A tyrosine near the C-terminus of 5-hydroxyisourate hydrolase from Actinomycetes marked this binding site, sitting in a loop beside strands that presented leucines, histidines and a proline. The binder designed against it was a 72-residue miniprotein. All structures and binding effects described here came from structure prediction, and none was tested in a laboratory.

Target sequence: MPHLTTHVLDAGSGRPAAGVGVTLRTAAGEVLATGETDADGRTGLGPDVLPRGDLELRFDTGAYHRASGTPTFHPYVVVAFSVTGTGHLHVPLLLSPFAYSTYRGS

Starting binder: SAAHRRLAQGIAQFFLEVLEKYKDGELSEAEARRRMKNIMKWLRENGLYLSPEELEEFMDEENQRLFRRFLQ

Structure prediction before any mutation:
């Protein structure tokens, strides 16, 4: 099971956001993993053990909205978070064309 | 807690956007209901436990009534 998971809801359509490209990077810019959300808006990324420190999860939300012809203010979304332990991390995203919200999930 | 309240405040804005589109005629009642129920479902699925009452704290009376009606 991947150590990092995400779950994207497209609040603008009321549907899971399928096909969103997702990239996990270190704060220095090193790519650790890439993925794409499935039909339920979910994906898991990364090695079984993430490096400690600050990481970034980039969601290619601009391409996602462009595919449906939906104008958006957000060309992409980056969620930064700190890894301090070895447990699984869940980083969900609530997405609309002109706003987003994220929280540490479970 | 302050963090929990900020979570509720942030989430409430997504519900308010749906209600505004409904009031502006951009969404039918059925569409607004579906979107709002799917946000609530998403919250549960991701371990973000907020009660309707906590979300209503950030809404005026009219929006509270629509919110409750649509989540039934």
């Amino acid at each position: 099971m991947p150590h990092l998971t995400t779950h994207v809801l497209d609040a603008g359509s009321g549907r899971p956001a399928a096909g969103v490209g997702v990239t996990l990077r270190t704060a220095a810019g090193e790519v650790l993993a890439t993925g794409e959300t499935d039909a339920d808006g979910r994906t898991g990324l990364g090695p079984d053990v993430l490096p400690r420190g600050d990481l970034e999860l980039r969601f290619d939300t601009g391409a996602y909205h462009r595919a449906s012809g939906t104008p958006t203010f957000h060309p992409y979304v980056v969620v930064a978070f700190s890894v301090t332990g070895t447990g699984h991390l869940h980083v969900p995203l609530l997405l609309s064309p002109f706003a987003y919200s994220t929280y540490r999930g479970s | 807690s302050a963090a929990h309240r900020r979570l509720a405040q942030g989430i409430a804005q997504f519900f308010l956007e749906v209600l505004e589109k409904y009031k502006d005629g951009e969404l039918s009642e059925a569409e607004a209901r579906r979107r709002m129920k799917n946000i609530m479902k998403w919250l549960r699925e991701n371990g973000l436990y907020l009660s309707p009452e906590e979300l209503e704290e950030f809404m005026d009376e009219e929006n509270q009534r629509l919110f409750r009606r649509f989540l039934q």

That tyrosine, target Y103, initially met binder L7 and I11 from helix 1 and L48 from a loop. Binder F14, also in helix 1, lay against the strand surface around target L94. Helix 2 ran from binder R34 and R35, beside target G12 to G14, through binder W42 to N46, beside target H7 and H90.

The first variant, R35→G in helix 2, was predicted to bind much more weakly than the start. Arginine had hydrogen-bonded to the backbone of target G12 and rested against S13 and G14, whereas glycine only grazed G14. Binder R34 also lost its hydrogen bonds, suggesting that R35 helped hold its neighbour in place.

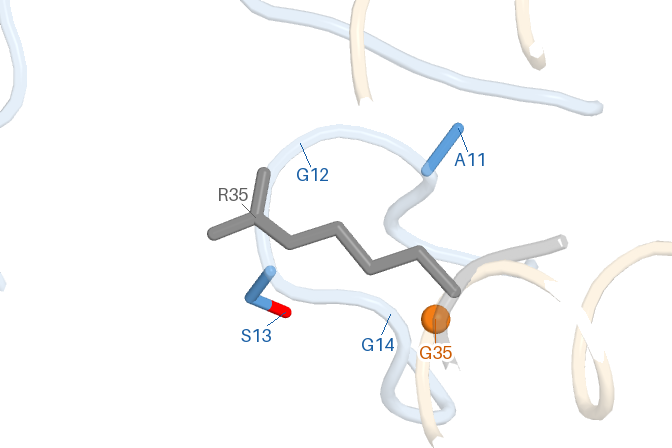
R35→G beside target G12, S13 and G14, with the old side chain in gray, the new one in orange and target residues in blue. The close-ups each come from a single predicted structure, whose polar contacts are dashed; the description keeps to bonds found in a majority of the models.

N46→V, farther along helix 2, was far inferior by the score. Asparagine had formed hydrogen bonds with target H7 and H90, which a valine side chain cannot make. The variant could not be placed reliably on the target, so a need for polarity here was only an inference.

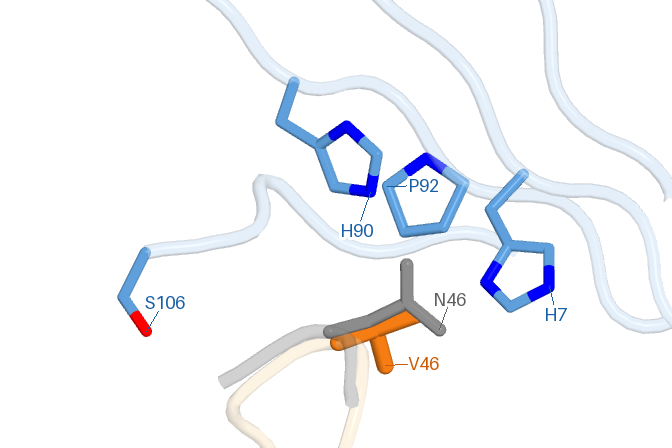
N46→V with target H7, H90, P92 and S106.

With W42→F in helix 2, the modelled interaction became much stronger, giving a new best design so far. Phenylalanine gave up tryptophan's hydrogen bond to the backbone of target H7, but kept the packing against H7, L9, P92, L93 and L94 and added V8. Binder L43 and N46 also reached target Y103, although binder I11 drew away from it. The smaller ring probably let the helix settle more snugly.

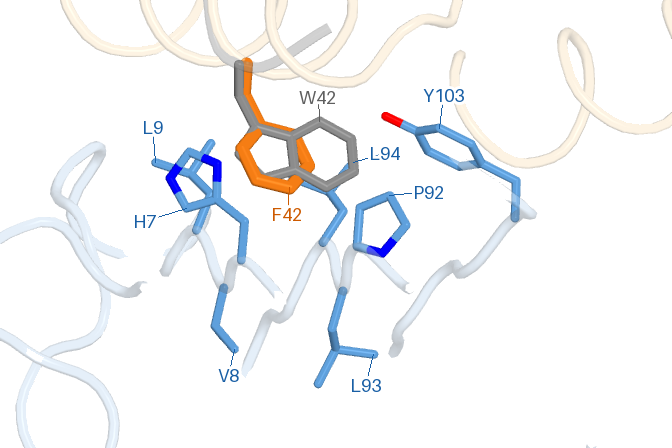
W42→F among target H7, V8, L9, P92, L93 and L94.

I11→V + F14→E + N38→R, spanning both helices, was far inferior by the score to the best design so far. Glutamate hydrogen-bonded to target S96 but retained only L94 from phenylalanine's broad packing surface. Valine remained marginal, and arginine exchanged a hydrogen bond to target G14 for packing against L9 and G14. Putting a charge on a largely nonpolar patch was a plausible cause, though the substitutions were not separated.

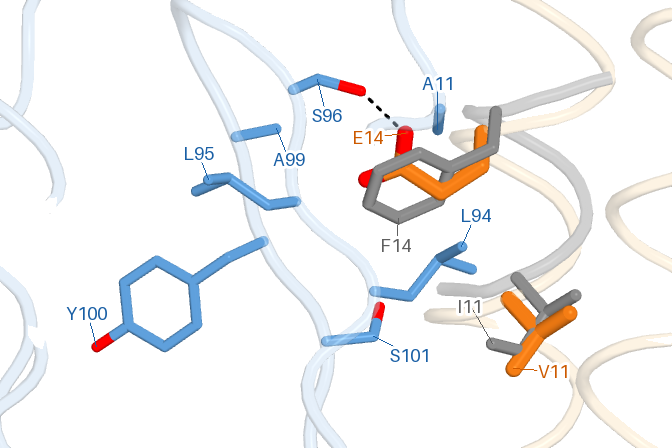
I11→V + F14→E near target A11, L94, S96 and S101.

E17→R in helix 1 left predicted binding essentially unchanged and was not kept. Glutamate had only brushed target S96, and arginine found no lasting partner, so reversing the charge apparently disturbed little.

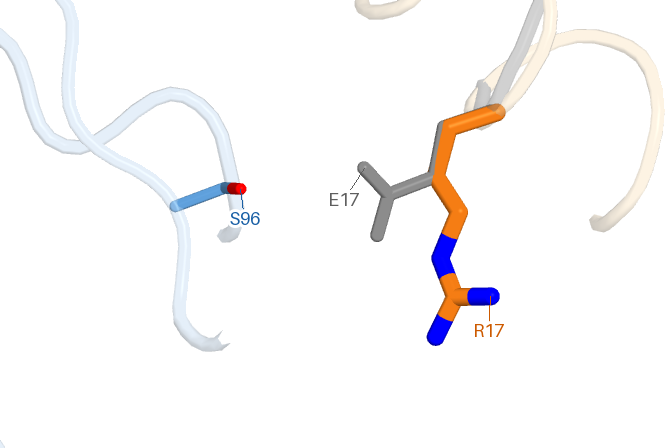
E17→R beside target S96.

N46→T was superior by the score and was carried forward with F42. Threonine lost the hydrogen bonds to target H7 and H90 but still packed against both, kept the backbone hydrogen bond to S106 and gained a hydrogen bond to Y103. Valine has nearly the same shape, which pointed to the hydroxyl as the useful feature, although valine had been tried before binder F42 was present.

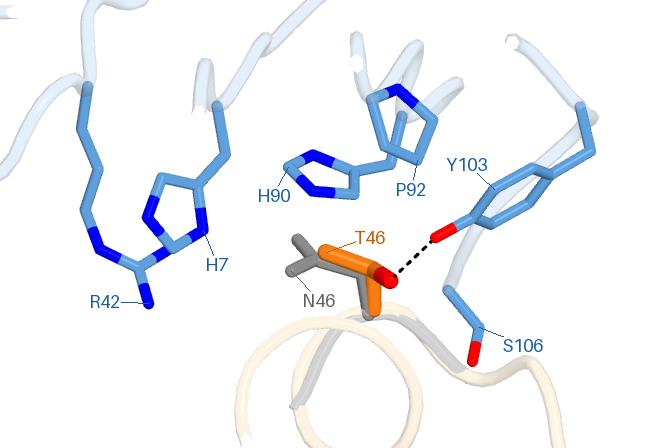
N46→T with target H7, H90, P92, Y103 and S106.

The modelled interaction weakened sharply with F14→M. Methionine still lay against target L94, S96, A99 and Y100 but no longer covered A11 or S101, and binder T46 slipped from target H7. A flexible chain seemed a poor replacement for a broad, flat ring.

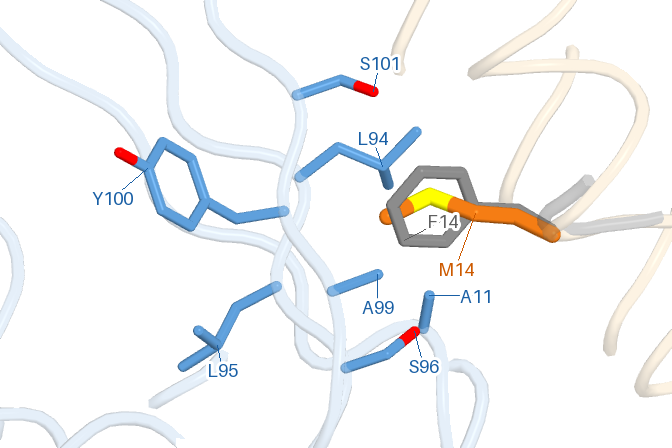
F14→M facing target A11, L94, S96, A99, Y100 and S101.

L48→A, in the loop after helix 2, made no appreciable difference to the score and was set aside. Alanine still touched target Y103, while binder I11 regained that ring and binder Y49 hydrogen-bonded to target S106. Leucine's extra bulk appeared dispensable.

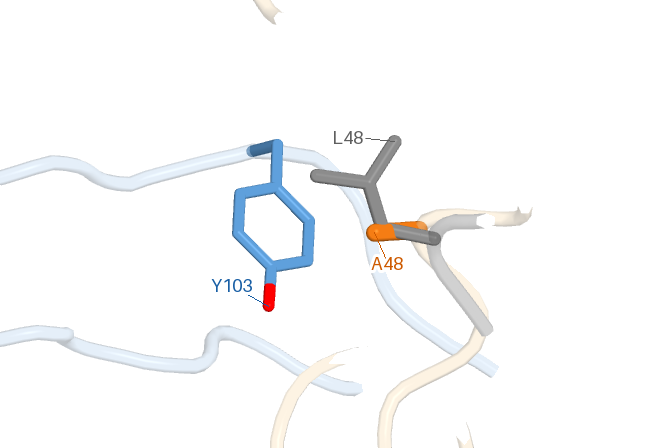
L48→A beside target Y103.

L7→K + N38→A + L48→A was predicted to bind more tightly, and all three joined the best design so far. Lysine and the loop alanine both stayed against target Y103, lysine presumably using the nonpolar part of its chain. Binder A38 rested on target G14 in place of a hydrogen bond, and binder I11 gained packing against target L94 and Y103. Since L48→A alone had been neutral, the gain probably involved the other substitutions or the combination.

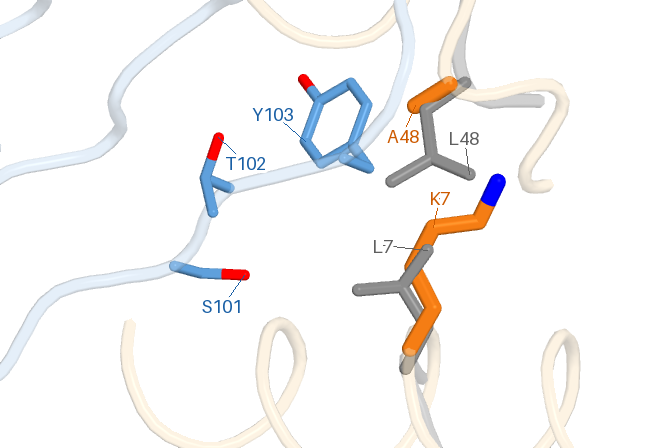
L7→K + L48→A near target S101, T102 and Y103.

F14→L proved far inferior by the score. Leucine kept target A11 and L94 but lost S96, A99, Y100 and S101, and binder I39 and T46 also shed some packing. As with methionine, hydrophobic character without the ring's reach seemed insufficient.

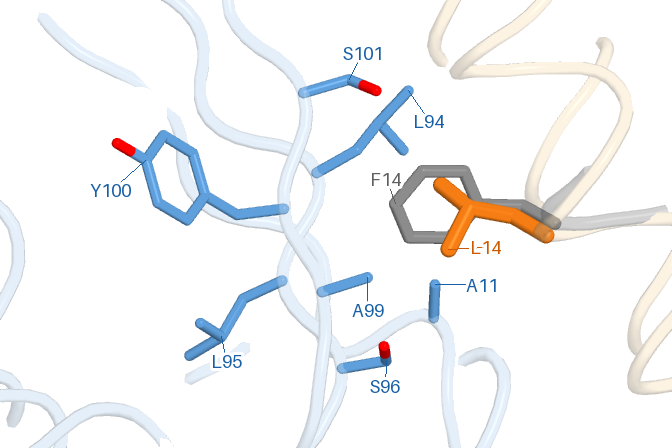
F14→L facing target A11, L94, S96 and A99 to S101.

With E17→H, the modelled interaction held level, and glutamate was retained. Histidine made no persistent contact in place of the faint one with target S96, again suggesting a position at the margin of the interface.

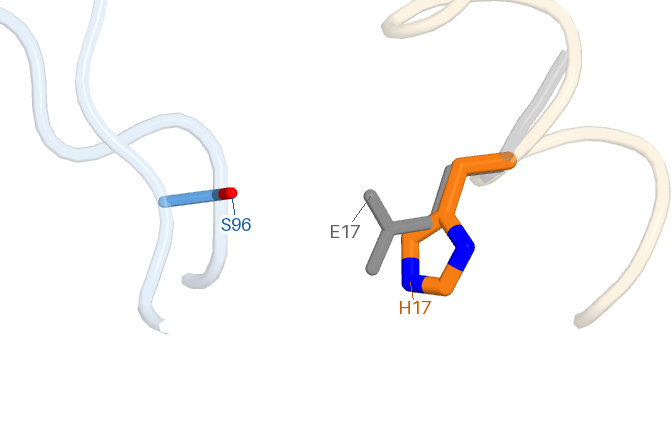
E17→H beside target S96.

I39→V in helix 2 scored about the same as the best design so far and was not adopted. The shorter branched side chain lost target A11 but kept L9 and L94, so the two leucines may have been its more important partners.

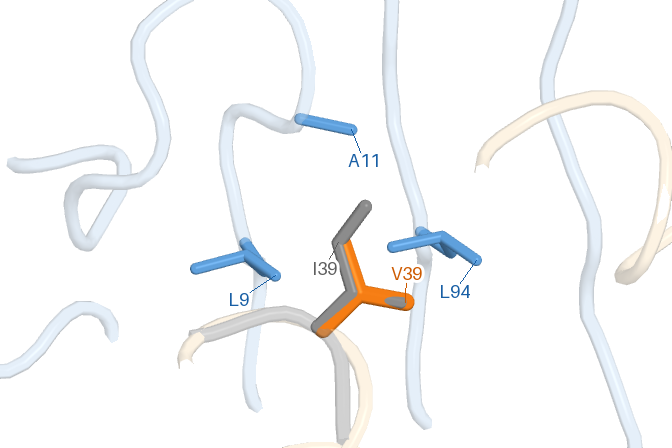
I39→V with target L9, A11 and L94.

Predicted binding became much weaker with E31→Y in helix 2. Glutamate had scarcely reached target S13, and tyrosine had no stable partner, so their own contacts did not explain the drop. The effect may have been indirect: binder R34 lost its hydrogen bonds to the backbone of target S13 and G14, though it also escaped the nearby positive charge of target R15.

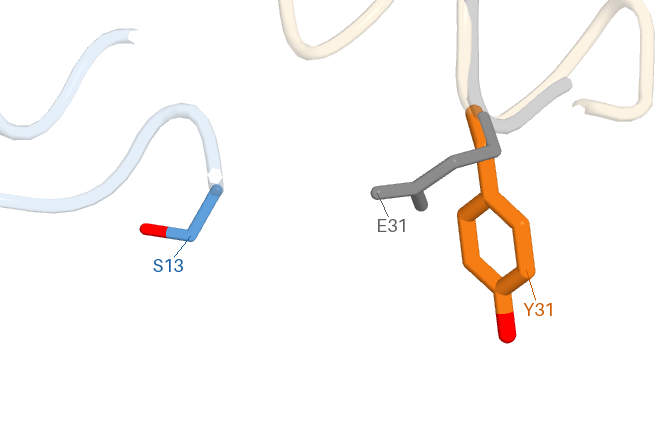
E31→Y beside target S13.

A38→Y + G47→L + Y49→T, in helix 2 and the following loop, was far inferior by the score. Previously, alanine had sat against target G14, glycine had skimmed target R104 and S106, and tyrosine had hydrogen-bonded to S106. No trustworthy arrangement of the new complex emerged. Crowding at binder position 38, reduced loop flexibility or loss of that hydrogen bond could each have contributed.

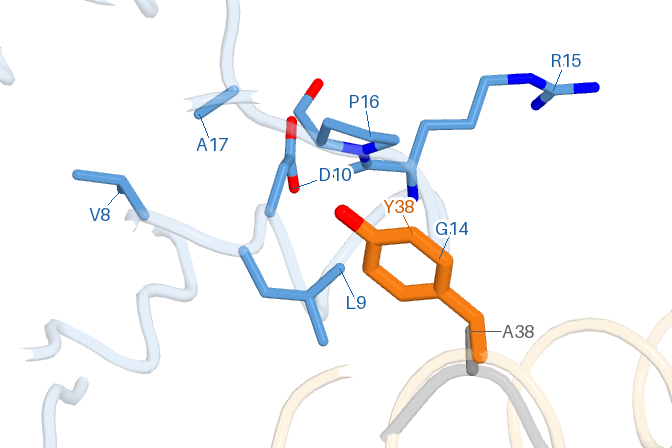
A38→Y near target L9, G14 and R15, with the variant laid onto the earlier design's pose.

F14→M, tried again with binder K7, A38 and A48 in place, was predicted to bind more weakly. Methionine kept target L94, A99 and Y100 but lost A11, S96 and S101. The penalty was smaller than before, yet it supported the same preference for a ring.

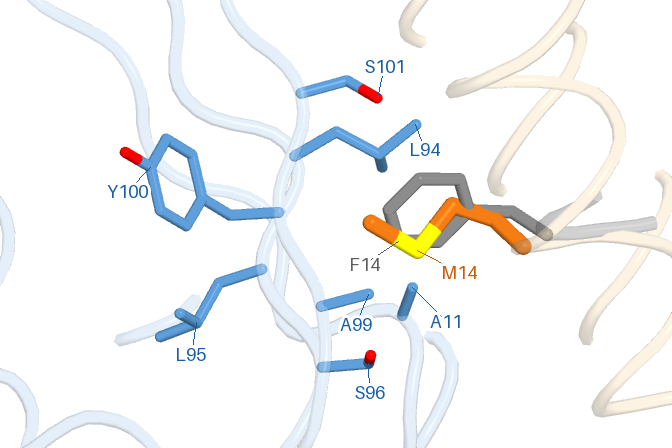
F14→M among target A11, L94, S96, A99, Y100 and S101.

L43→Y in helix 2 made the modelled interaction much weaker. Tyrosine kept leucine's contact with target Y103 and added L94, but binder I11 lost both of those partners. The larger side chain probably displaced helix 1, gaining a contact at its neighbour's expense.

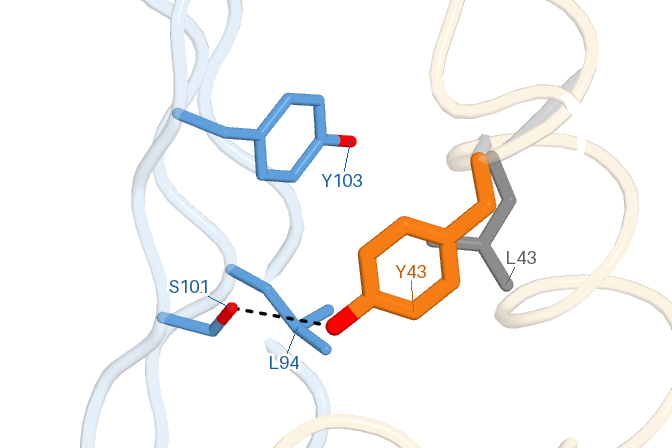
L43→Y with target L94, S101 and Y103.

For F14→A + T46→N + A48→P, much weaker binding was predicted. Alanine retained only target L94 from the ring's footprint. Asparagine recovered its hydrogen bonds to target H7 and H90 but lost Y103, while proline stayed against that tyrosine. Earlier variants cast suspicion on the first two substitutions, though their shares could not be assigned.

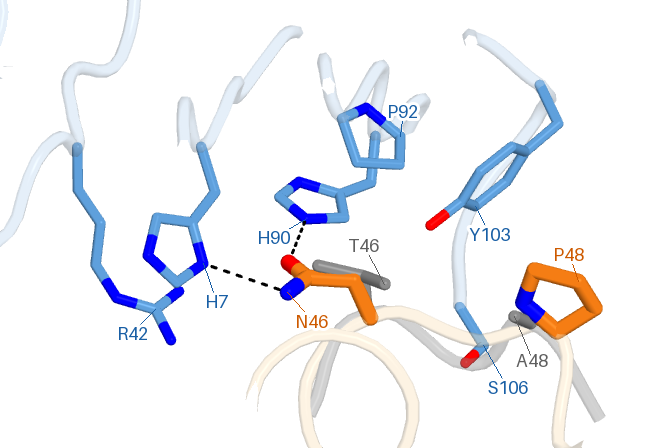
T46→N + A48→P near target H7, H90, P92, Y103 and S106.

By the score, T46→Y was far inferior. Tyrosine hydrogen-bonded to target H7 and R42 but gave up H90, Y103 and the backbone link to S106. Binder I11, I39 and F42 also lost packing, suggesting that a hydroxyl on so large a side chain disturbed the wider fit.

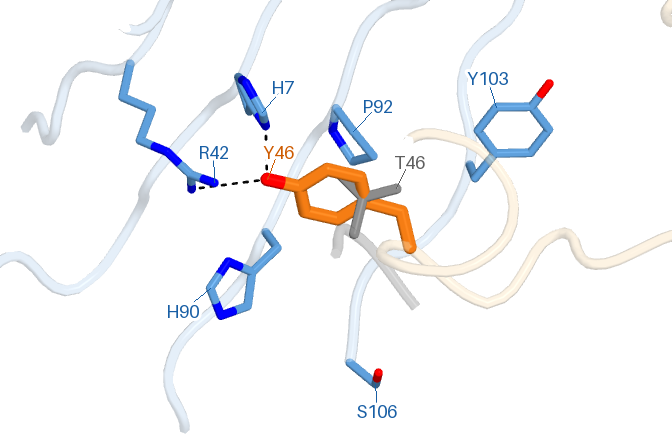
T46→Y with target H7, R42, H90, Y103 and S106.

F42→Q was expected to bind far more weakly. Phenylalanine had bridged target H7 to L9 and P92 to L94, and with glutamine the binder had no dependable placement. A flexible polar amide probably could not cover this largely hydrophobic surface as either aromatic residue had.

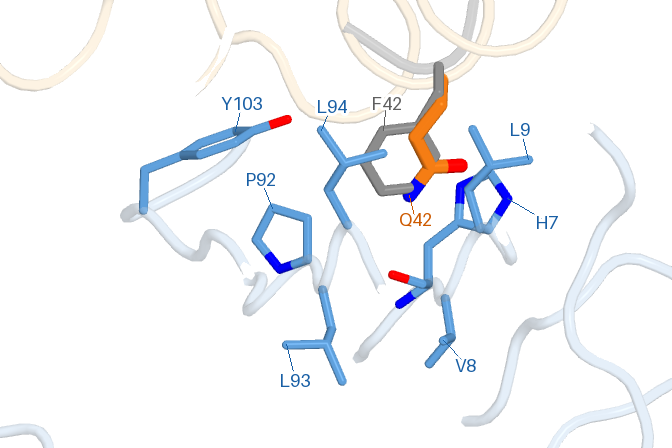
F42→Q near target H7, L9, P92 and L94, with the variant laid onto the earlier design's pose.

The best design overall carried L7→K + N38→A + W42→F + N46→T + L48→A. It was far superior to the start by the score, and its interface was predicted with confidence.

Final binder: SAAHRRKAQGIAQFFLEVLEKYKDGELSEAEARRRMKAIMKFLRETGAYLSPEELEEFMDEENQRLFRRFLQ

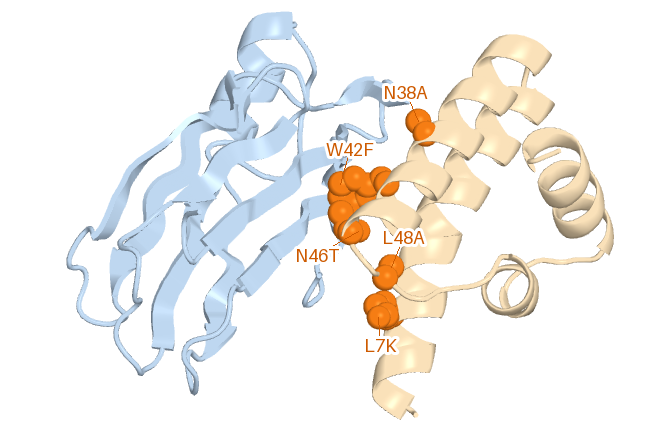
The final complex, with the target in pale blue, the binder in pale orange and side chains that differ from the start as orange spheres.

The predictions favored a binder anchored by two phenylalanines: F14 across target A11, L94, S96 and A99 to S101, and F42 across target H7 to L9 and P92 to L94. At binder position 46 they favored a small polar side chain, best of all threonine hydrogen-bonded to target Y103. Aliphatic residues at binder positions 11, 39 and 43 filled in around the rings, while binder R34 and R35 held the target backbone from G12 to G14. Binder K7, A38 and A48 were favored as a set, and positions 17, 39 and 48 tolerated the single substitutions tried. The changes to avoid in the binder were non-aromatic residues at 14 or 42, glycine at 35, valine at 46, and tyrosine at 31, 43 or 46.